Substitutions in a minibinder against a DUF523 domain-containing protein

The target was a DUF523 domain-containing protein from Bacillota.

Target sequence: MILVSSCLAGIECRYNGSHAASQKIRRLIEENKAVMACPELLGGFTTPREPAEIIGGTGEDVLSGKAKIITASGEDVTGLYVEGAAKTLAYAEEIQASAVILKENSPSCGSSFIYNGDFSGQKIAGNGVTSALLKQAGYRVISEHQLDDII

Starting binder sequence: DEEEKKYRERRRELMKELIEKLREKLKKEIAEEYPDFDEDEKDDLYFYFLVYYAQFEIQVYLAIRRIKDPEKAIEVLELMLEIV

Predicted complex (target, then binder):
């Protein structure tokens, strides 16, 4: 069973993101090969959500207490993201996930790239907080750009 | 440790059944309530609601894992399967 972030199957990814990746993810779910989780909803966010970026490092630094996650308006949302990551890990364990597919560039879910914390659109190499936690627990974490490695 | 392993295996089995049953229920409800939607419209509506069904399923698991008595936890899951 594969764990996928819910945004990859959603309307926004289909129409404003990667249509091809969205279709592949939806097919996995329809074939009962994947289940969805949304780390942000699990952390207690509602929709719509303000943009947030990691300040002072990567997801690993957030988990060790060295970095924070701050919204565009300056709100500290680190605790919500960490709680969502912990709940996502707990569910990955429950379903005995063989792999995890998370949306690239997210402060939670980025698995190769995240935004650098300047709210400027600039990216750095690194993991979001959920991706970092899952990788530390030994899960294979990929993005929507690497679906061919699984399908 | 053997009893804990048996509990986790049974819980996972019931959670899998819950997920599959809720997917089938949602598919059926969309087909019945929106017969005039084309396949793309039905698919978008299905995945829109499935996000919230997935959230519910995870919250069920998180609640069940807090029940200290494994027999009671299984009884609650079995009841949920009956009523969905």
């Amino acid at each position: 069973m594969i764990l996928v972030s819910s945004c990859l199957a959603g309307i926004e990814c289909r129409y404003n993101g990667s249509h091809a990746a969205s279709q592949k993810i939806r097919r996995l779910i329809e074939e009962n090969k994947a289940v969805m989780a949304c780390p942000e909803l699990l952390g207690g966010f509602t929709t719509p959500r303000e943009p947030a970026e990691i300040i002072g490092g990567t997801g690993e630094d957030v988990l060790s207490g060295k970095a924070k996650i701050i919204t565009a308006s300056g709100e500290d949302v680190t605790g919500l993201y960490v709680e969502g990551a912990a709940k996502t890990l707990a569910y990955a364990e429950e379903i005995q996930a063989s792999a995890v597919i998370l949306k690239e560039n997210s402060p939670s879910c980025g698995s190769s790239f995240i935004y650098n914390g300047d709210f400027s659109g600039q990216k750095i190499a690194g993991n979001g907080v959920t991706s970092a936690l899952l990788k530390q627990a030994g899960y294979r974490v990929i993005s929507e750009h690497q679906l061919d490695d699984i399908i | 440790d053997e009893e804990e392993k048996k509990y986790r295996e049974r819980r996972r089995e019931l959670m899998k059944e819950l997920i599959e049953k809720l997917r089938e229920k949602l598919k059926k409800e969309i087909a019945e309530e929106y017969p005039d939607f084309d396949e793309d419209e039905k698919d978008d509506l299905y995945f829109y609601f499935l996000v919230y069904y997935a959230q519910f399923e995870i919250q069920v698991y998180l609640a069940i894992r807090r029940i200290k008595d494994p027999e009671k936890a299984i009884e609650v899951l079995e009841l949920m399967l009956e009523i969905v």

All structures and outcomes described here came from computational prediction, and none was measured experimentally.

The first mutant combined Q55D and I58V in the second helix of the starting design, which served as the initial reference. Binder Gln55 had rested against target Leu41, and binder Ile58 against target Ala37, Leu42 and Tyr91. The mutant was flagged as probably much looser than the reference. Asp55 only grazed the two leucines, and Val58 no longer reached Ala37. Shorter side chains, one of them charged, probably covered this nonpolar patch less well.

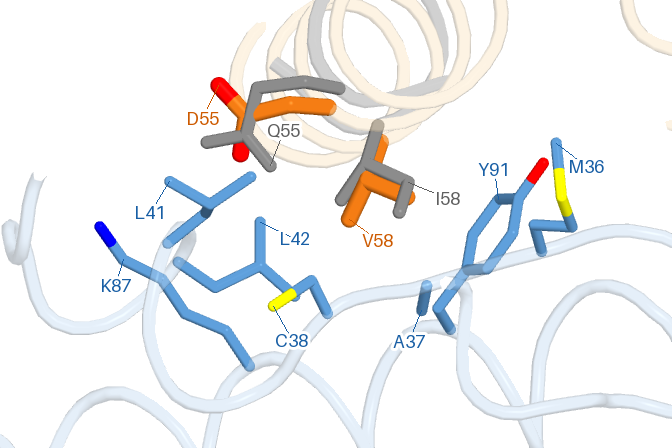
Q55D and I58V near target Ala37, Leu41, Leu42 and Tyr91, with old side chains in gray, new ones in orange and target residues in blue. In every panel, a dashed line is a polar contact in that particular model; the description keeps to bonds found in a majority of the models.

K16L and E20K replaced two residues of the binder's first helix that had made no steady target contact. Applied to the reference, the pair was predicted to favor binding, and both substitutions were carried forward. Leu16 lay against target Met1, and Lys20 brushed target Asn32. Binder Arg12 shifted from target Glu93 and Glu94 toward Ile95, and binder Lys27 gained a salt bridge with target Glu30. The nonpolar contact between leucine and methionine plausibly helped, although neither substitution was tested alone.

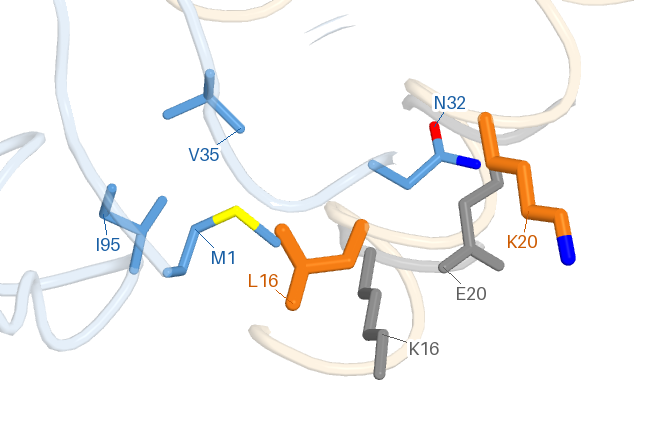
K16L and E20K near target Met1, Asn32, Val35 and Ile95.

D44N and E57R both altered the second helix. Binder Asp44 had formed salt bridges with target Arg14 and Arg26, hydrogen-bonded to Tyr15 and touched Ile11, while binder Glu57 had skimmed target Tyr91. In the prediction, the pair appeared highly detrimental to binding. Asn44 still met Ile11 and hydrogen-bonded to Tyr15 and Arg26, but the salt bridges were gone, and Arg57 found no steady partner. Removing a negative charge beside the target's arginines was the likeliest cause.

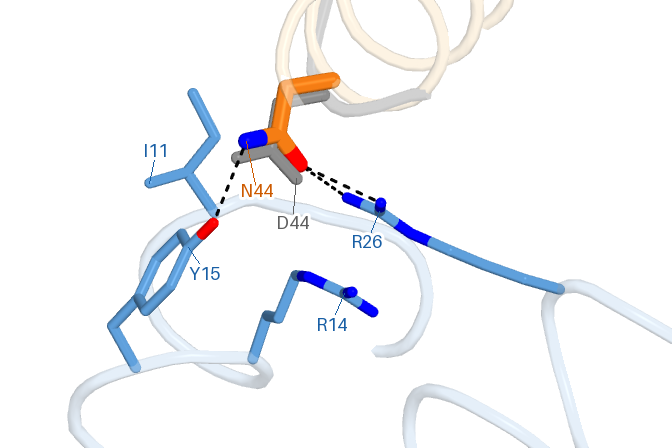
D44N near target Ile11, Arg14, Tyr15 and Arg26.

The next mutant carried Y61A and P70G. Binder Tyr61 had lain across target Ala90, Tyr91 and Glu94, whereas Pro70, in the binder's third helix, had no steady target contact. The pair was a predicted gain for binding, and this mutant became the reference. Ala61 touched only Tyr91, and Gly70 stayed clear of the target. The contacts did not explain the gain, which may have reflected relief of crowding at position 61 or a change in the binder's own conformation.

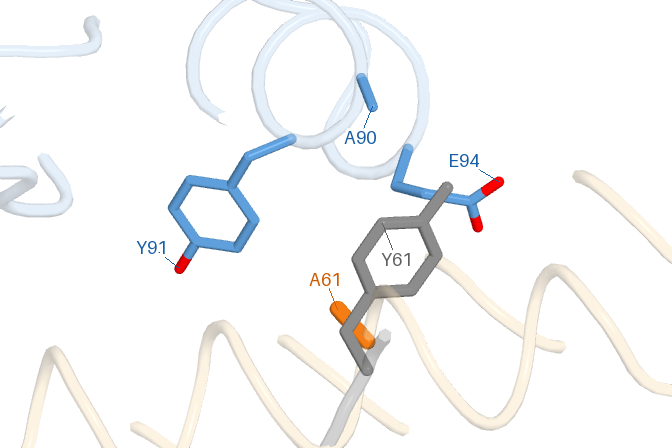
Y61A near target Ala90, Tyr91 and Glu94.

R12Q and F47S were made together. Binder Arg12 had touched target Ile95 and Gln96 and hydrogen-bonded to the Ile95 backbone, and binder Phe47 had nestled among target Ala9, Arg26, Ile29 and Glu30. The mutant was predicted to bind less strongly than the reference. Gln12 found alternative hydrogen bonds to the target's Glu93 backbone and Gln96, but Ser47 made only glancing contact with target Ile11 and Arg26. A small polar group was probably a poor replacement for the broad aromatic ring.

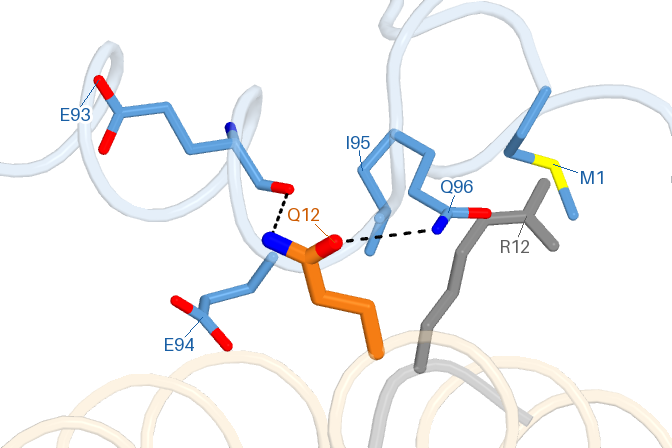
R12Q near target Glu93, Glu94, Ile95 and Gln96.

L16T and Q55V replaced the binder residues that met target Met1 and Leu41, respectively. This mutant was flagged as probably looser than the reference. Val55 preserved the Leu41 contact, but Thr16 hardly reached Met1, and binder Arg12 lost its hydrogen bond to the target's Ile95 backbone. Weaker packing at position 16 may have been responsible, though both new residues were also β-branched and thus less suited to a helix.

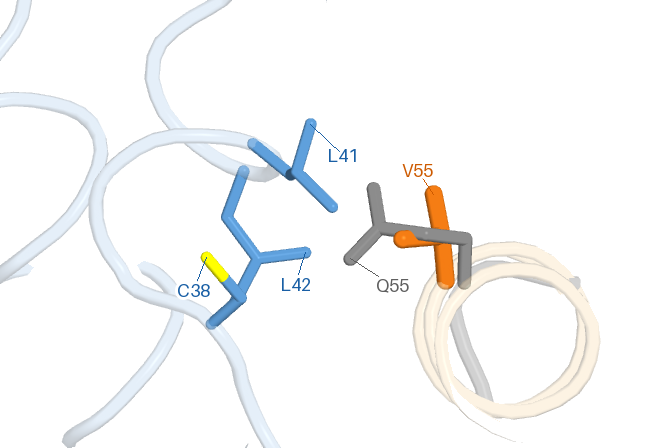
Q55V near target Cys38, Leu41 and Leu42.

In the L16R and Q59R mutant, arginines replaced the leucine beside target Met1 and a glutamine that had lightly touched target Leu42. The pair was computed to disfavor binding. Arg16 still lay against Met1, Arg59 had no steady contact, and binder Arg12 moved from target Ile95 to the Glu94 backbone. Position 16 seemed to be better served by a nonpolar side chain, although extra positive charge near target Lys87 could also have contributed.

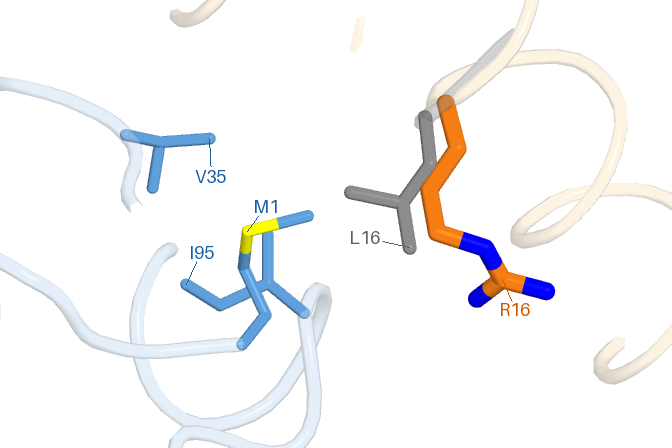
L16R near target Met1, Val35 and Ile95.

R23L and F47E came next. Binder Arg23 had hydrogen-bonded to target Asn32 and the backbones of Ile29 and Ala34, and binder Phe47 had occupied its site by target Ala9, Arg26, Ile29 and Glu30. The pair appeared detrimental to predicted binding. Leu23 could form none of those hydrogen bonds. Glu47 made salt bridges with target Arg14 and Arg26, but binder Asp40 lost its bridge to the former and Asp44 its bridge to the latter. The new charge thus seemed mainly to compete for existing partners while giving up much of the ring's packing.

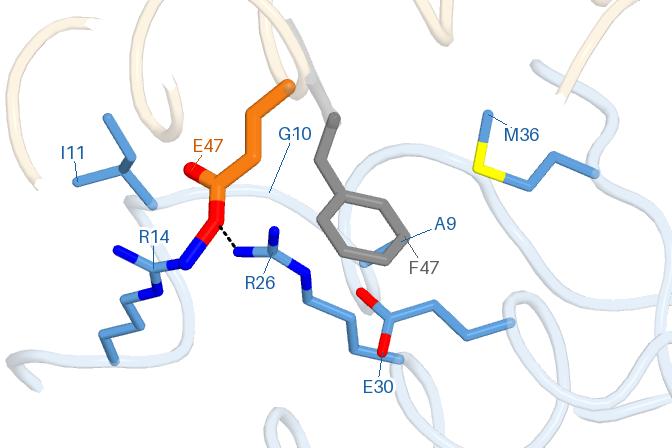
F47E near target Ala9, Ile11, Arg14, Arg26 and Glu30.

E9D and I58E changed a binder glutamate that had hydrogen-bonded to target Gln96 and the isoleucine that met target Ala37, Leu42 and Tyr91. The pair made no clear difference to predicted binding, and the reference was retained. Asp9 kept the hydrogen bond, while Glu58 reached the same neighbors as isoleucine and added a hydrogen bond to the target's Cys38 backbone. Sufficient reach, which valine had lacked, may have mattered more here than strictly nonpolar character.

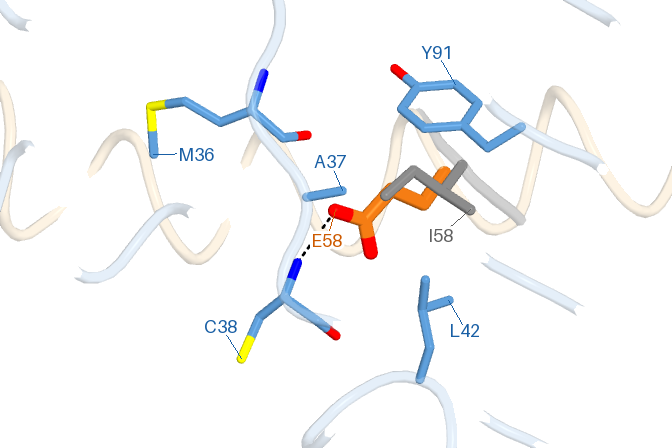
I58E near target Ala37, Cys38, Leu42 and Tyr91.

R23I was combined with A61Y, which restored the starting tyrosine. Binder Arg23 had bonded to target Ile29, Asn32 and Ala34, and binder Ala61 had touched target Tyr91. The mutant was expected to bind far less strongly than the reference. Ile23 made no hydrogen bonds, Tyr61 only skimmed Tyr91, and binder Arg65 lost its packing and salt bridge with target Glu94. Polar contacts were therefore lost at separate sites, and both losses may have counted.

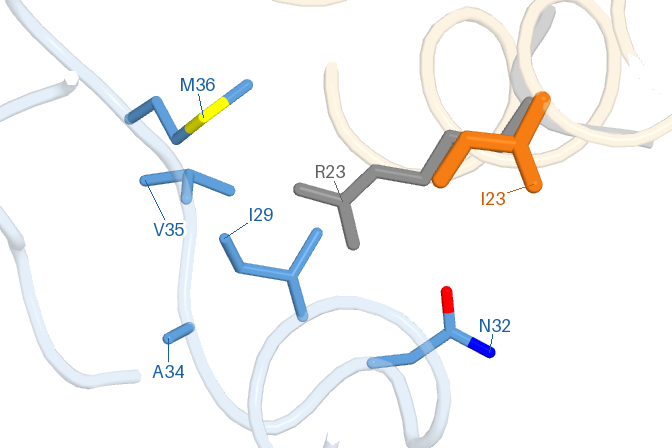
R23I near target Ile29, Asn32 and Ala34.

K27R and L50N altered the binder lysine paired with target Glu30 and the leucine resting on target Met36. The mutant was flagged as probably indistinguishable from the reference. Arg27 maintained the salt bridge and Asn50 still met Met36, suggesting that conserved charge at one site and similar size at the other were sufficient.

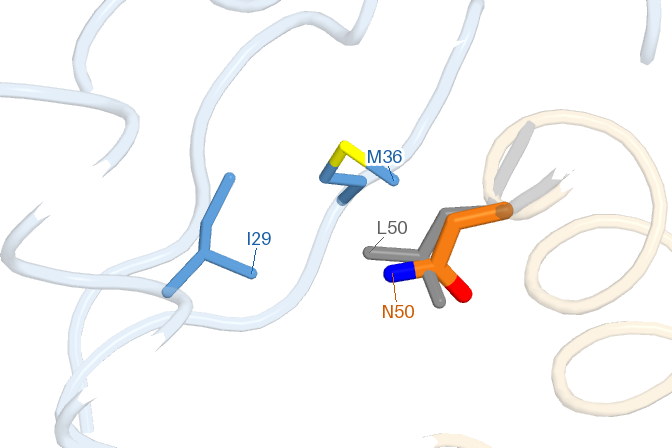
L50N near target Ile29 and Met36.

A54S and Q59E replaced binder Ala54, which had touched target Met36, and Gln59, at the edge of target Leu42. The pair was modelled as neutral for binding. Ser54 kept the Met36 contact, and Glu59 formed a salt bridge with target Lys87, while binder Asp40 lost its bridge to target Arg14. The gain and loss may have cancelled, or these bridges may have contributed little.

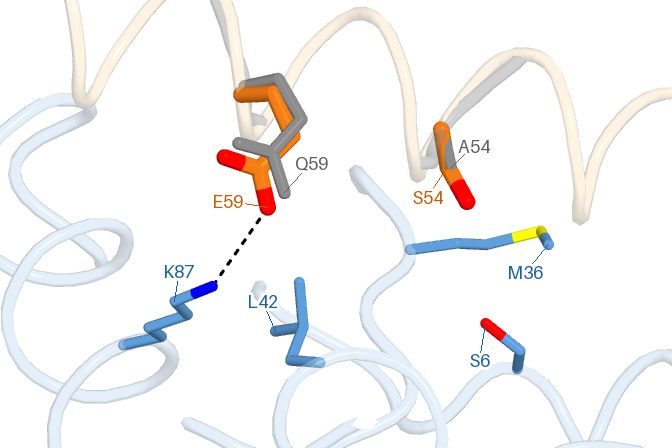
A54S and Q59E near target Ser6, Met36, Leu42 and Lys87.

R23V and L50W replaced the arginine bonded to target Ile29, Asn32 and Ala34 and the leucine beside target Met36. The pair appeared severely detrimental to computed binding. Trp50 spanned Ile29 and Met36, but Val23 had no steady contact, and binder Glu9 and Arg12 lost their hydrogen bonds to target Gln96 and Ile95, respectively. The larger ring apparently could not compensate for the missing arginine and may itself have disturbed the fit.

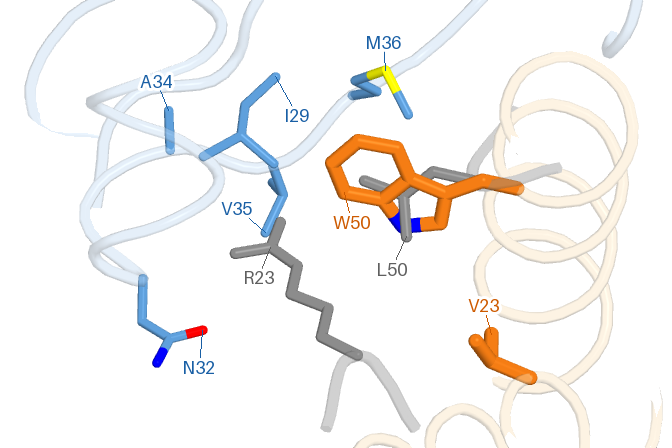
R23V and L50W near target Ile29, Asn32, Ala34 and Met36.

D40E and A61M lengthened the binder side chains that had formed a salt bridge with target Arg14 and touched target Tyr91, respectively. The prediction showed neither a gain nor a loss for binding. Glu40 kept the bridge. Met61 reached target Ala90, Tyr91 and Glu94, but binder Leu62 lost its packing against Ala90 and Arg65 its packing against Glu94. Methionine seemed merely to take over surface that its neighbors had already covered.

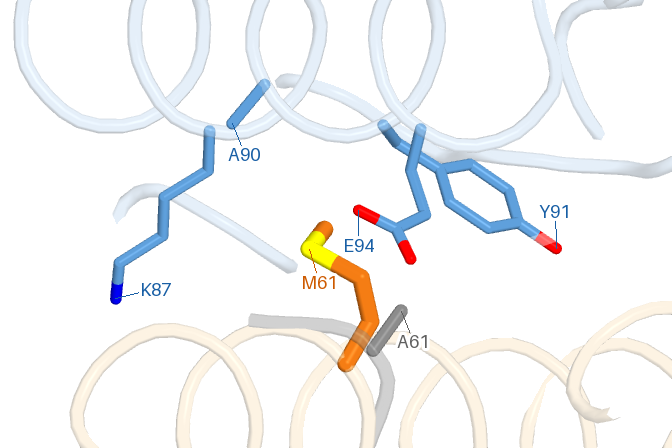
A61M near target Ala90, Tyr91 and Glu94.

I19L and R23F both lay in the first helix, where binder Ile19 had grazed target Val35 and Tyr91 and Arg23 had bonded to target Ile29, Asn32 and Ala34. The mutant was predicted to bind much less strongly than the reference. Leu19 settled against Val35, but Phe23 only brushed Ile29. Like the aliphatic replacements before it, phenylalanine had no hydrogen-bond donor for the target's backbone carbonyls, which probably explained the decline.

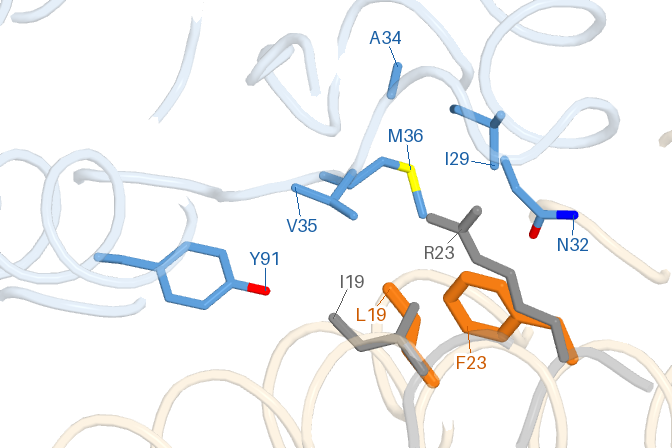
I19L and R23F near target Ile29, Asn32, Ala34, Val35 and Tyr91.

D40E was also paired with V51G. Binder Asp40 had been bridged to target Arg14, and binder Val51 had contacted target Ser6 and Met36. The mutant was flagged as probably binding about as well as the reference. Glu40 again preserved the bridge, whereas Gly51 retained only a faint contact with Met36. The valine's packing apparently contributed little.

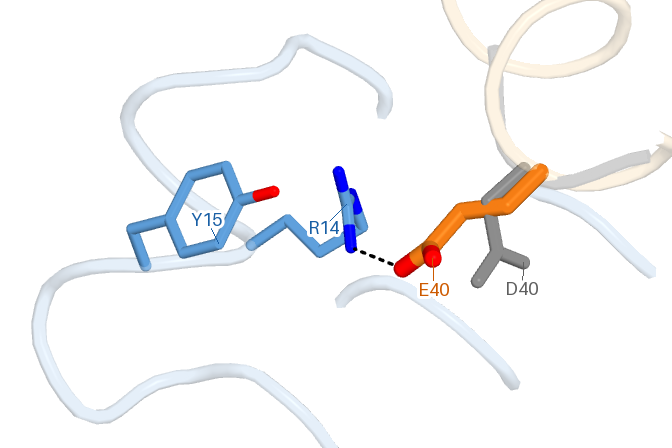
D40E near target Arg14 and Tyr15.

The best design overall carried K16L, E20K, Y61A and P70G. It was predicted to bind far better than the starting design, and its interface was modelled with confidence.

Final binder sequence: DEEEKKYRERRRELMLELIKKLREKLKKEIAEEYPDFDEDEKDDLYFYFLVYYAQFEIQVALAIRRIKDGEKAIEVLELMLEIV

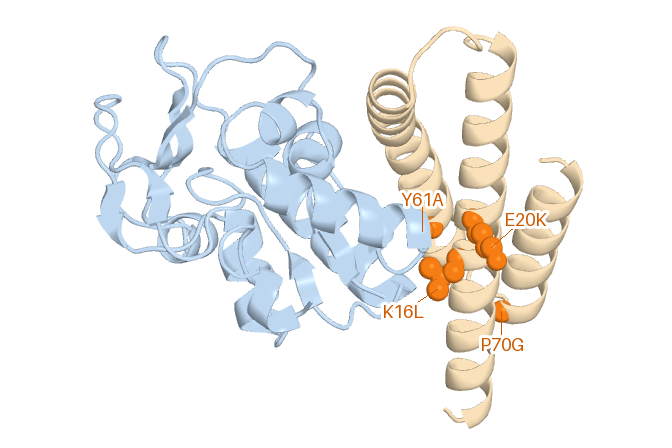
The final complex, with the target in pale blue, the binder in pale orange and side chains that differ from the start as orange spheres.

Because substitutions were always paired, the preferences of single positions remained inferences. The predictions most consistently favored arginine at binder position 23, donating hydrogen bonds to target Asn32 and the Ile29 and Ala34 backbones, since every mutant with a nonpolar residue there fared worse. They also favored a negative charge at position 44 facing target Arg14 and Arg26, an aromatic ring at 47 against target Ala9, Arg26 and Ile29, and leucine at 16 beside target Met1. The target's Ala37, Leu41, Leu42 and Tyr91 patch seemed best covered by glutamine at 55 and a side chain with the reach of isoleucine or glutamate at 58. Alanine or methionine served at 61, next to binder Arg65 and its salt bridges with target Glu93 and Glu94.

The predictions tolerated either acidic residue at binder positions 9 and 40, either lysine or arginine at 27, and modest changes at 50, 51 and 54 around target Met36. Besides replacing Arg23, the changes they suggested avoiding were neutralizing Asp44, exchanging Phe47 for a small or charged residue, placing a polar or charged residue at 16, and shortening positions 55 and 58 together.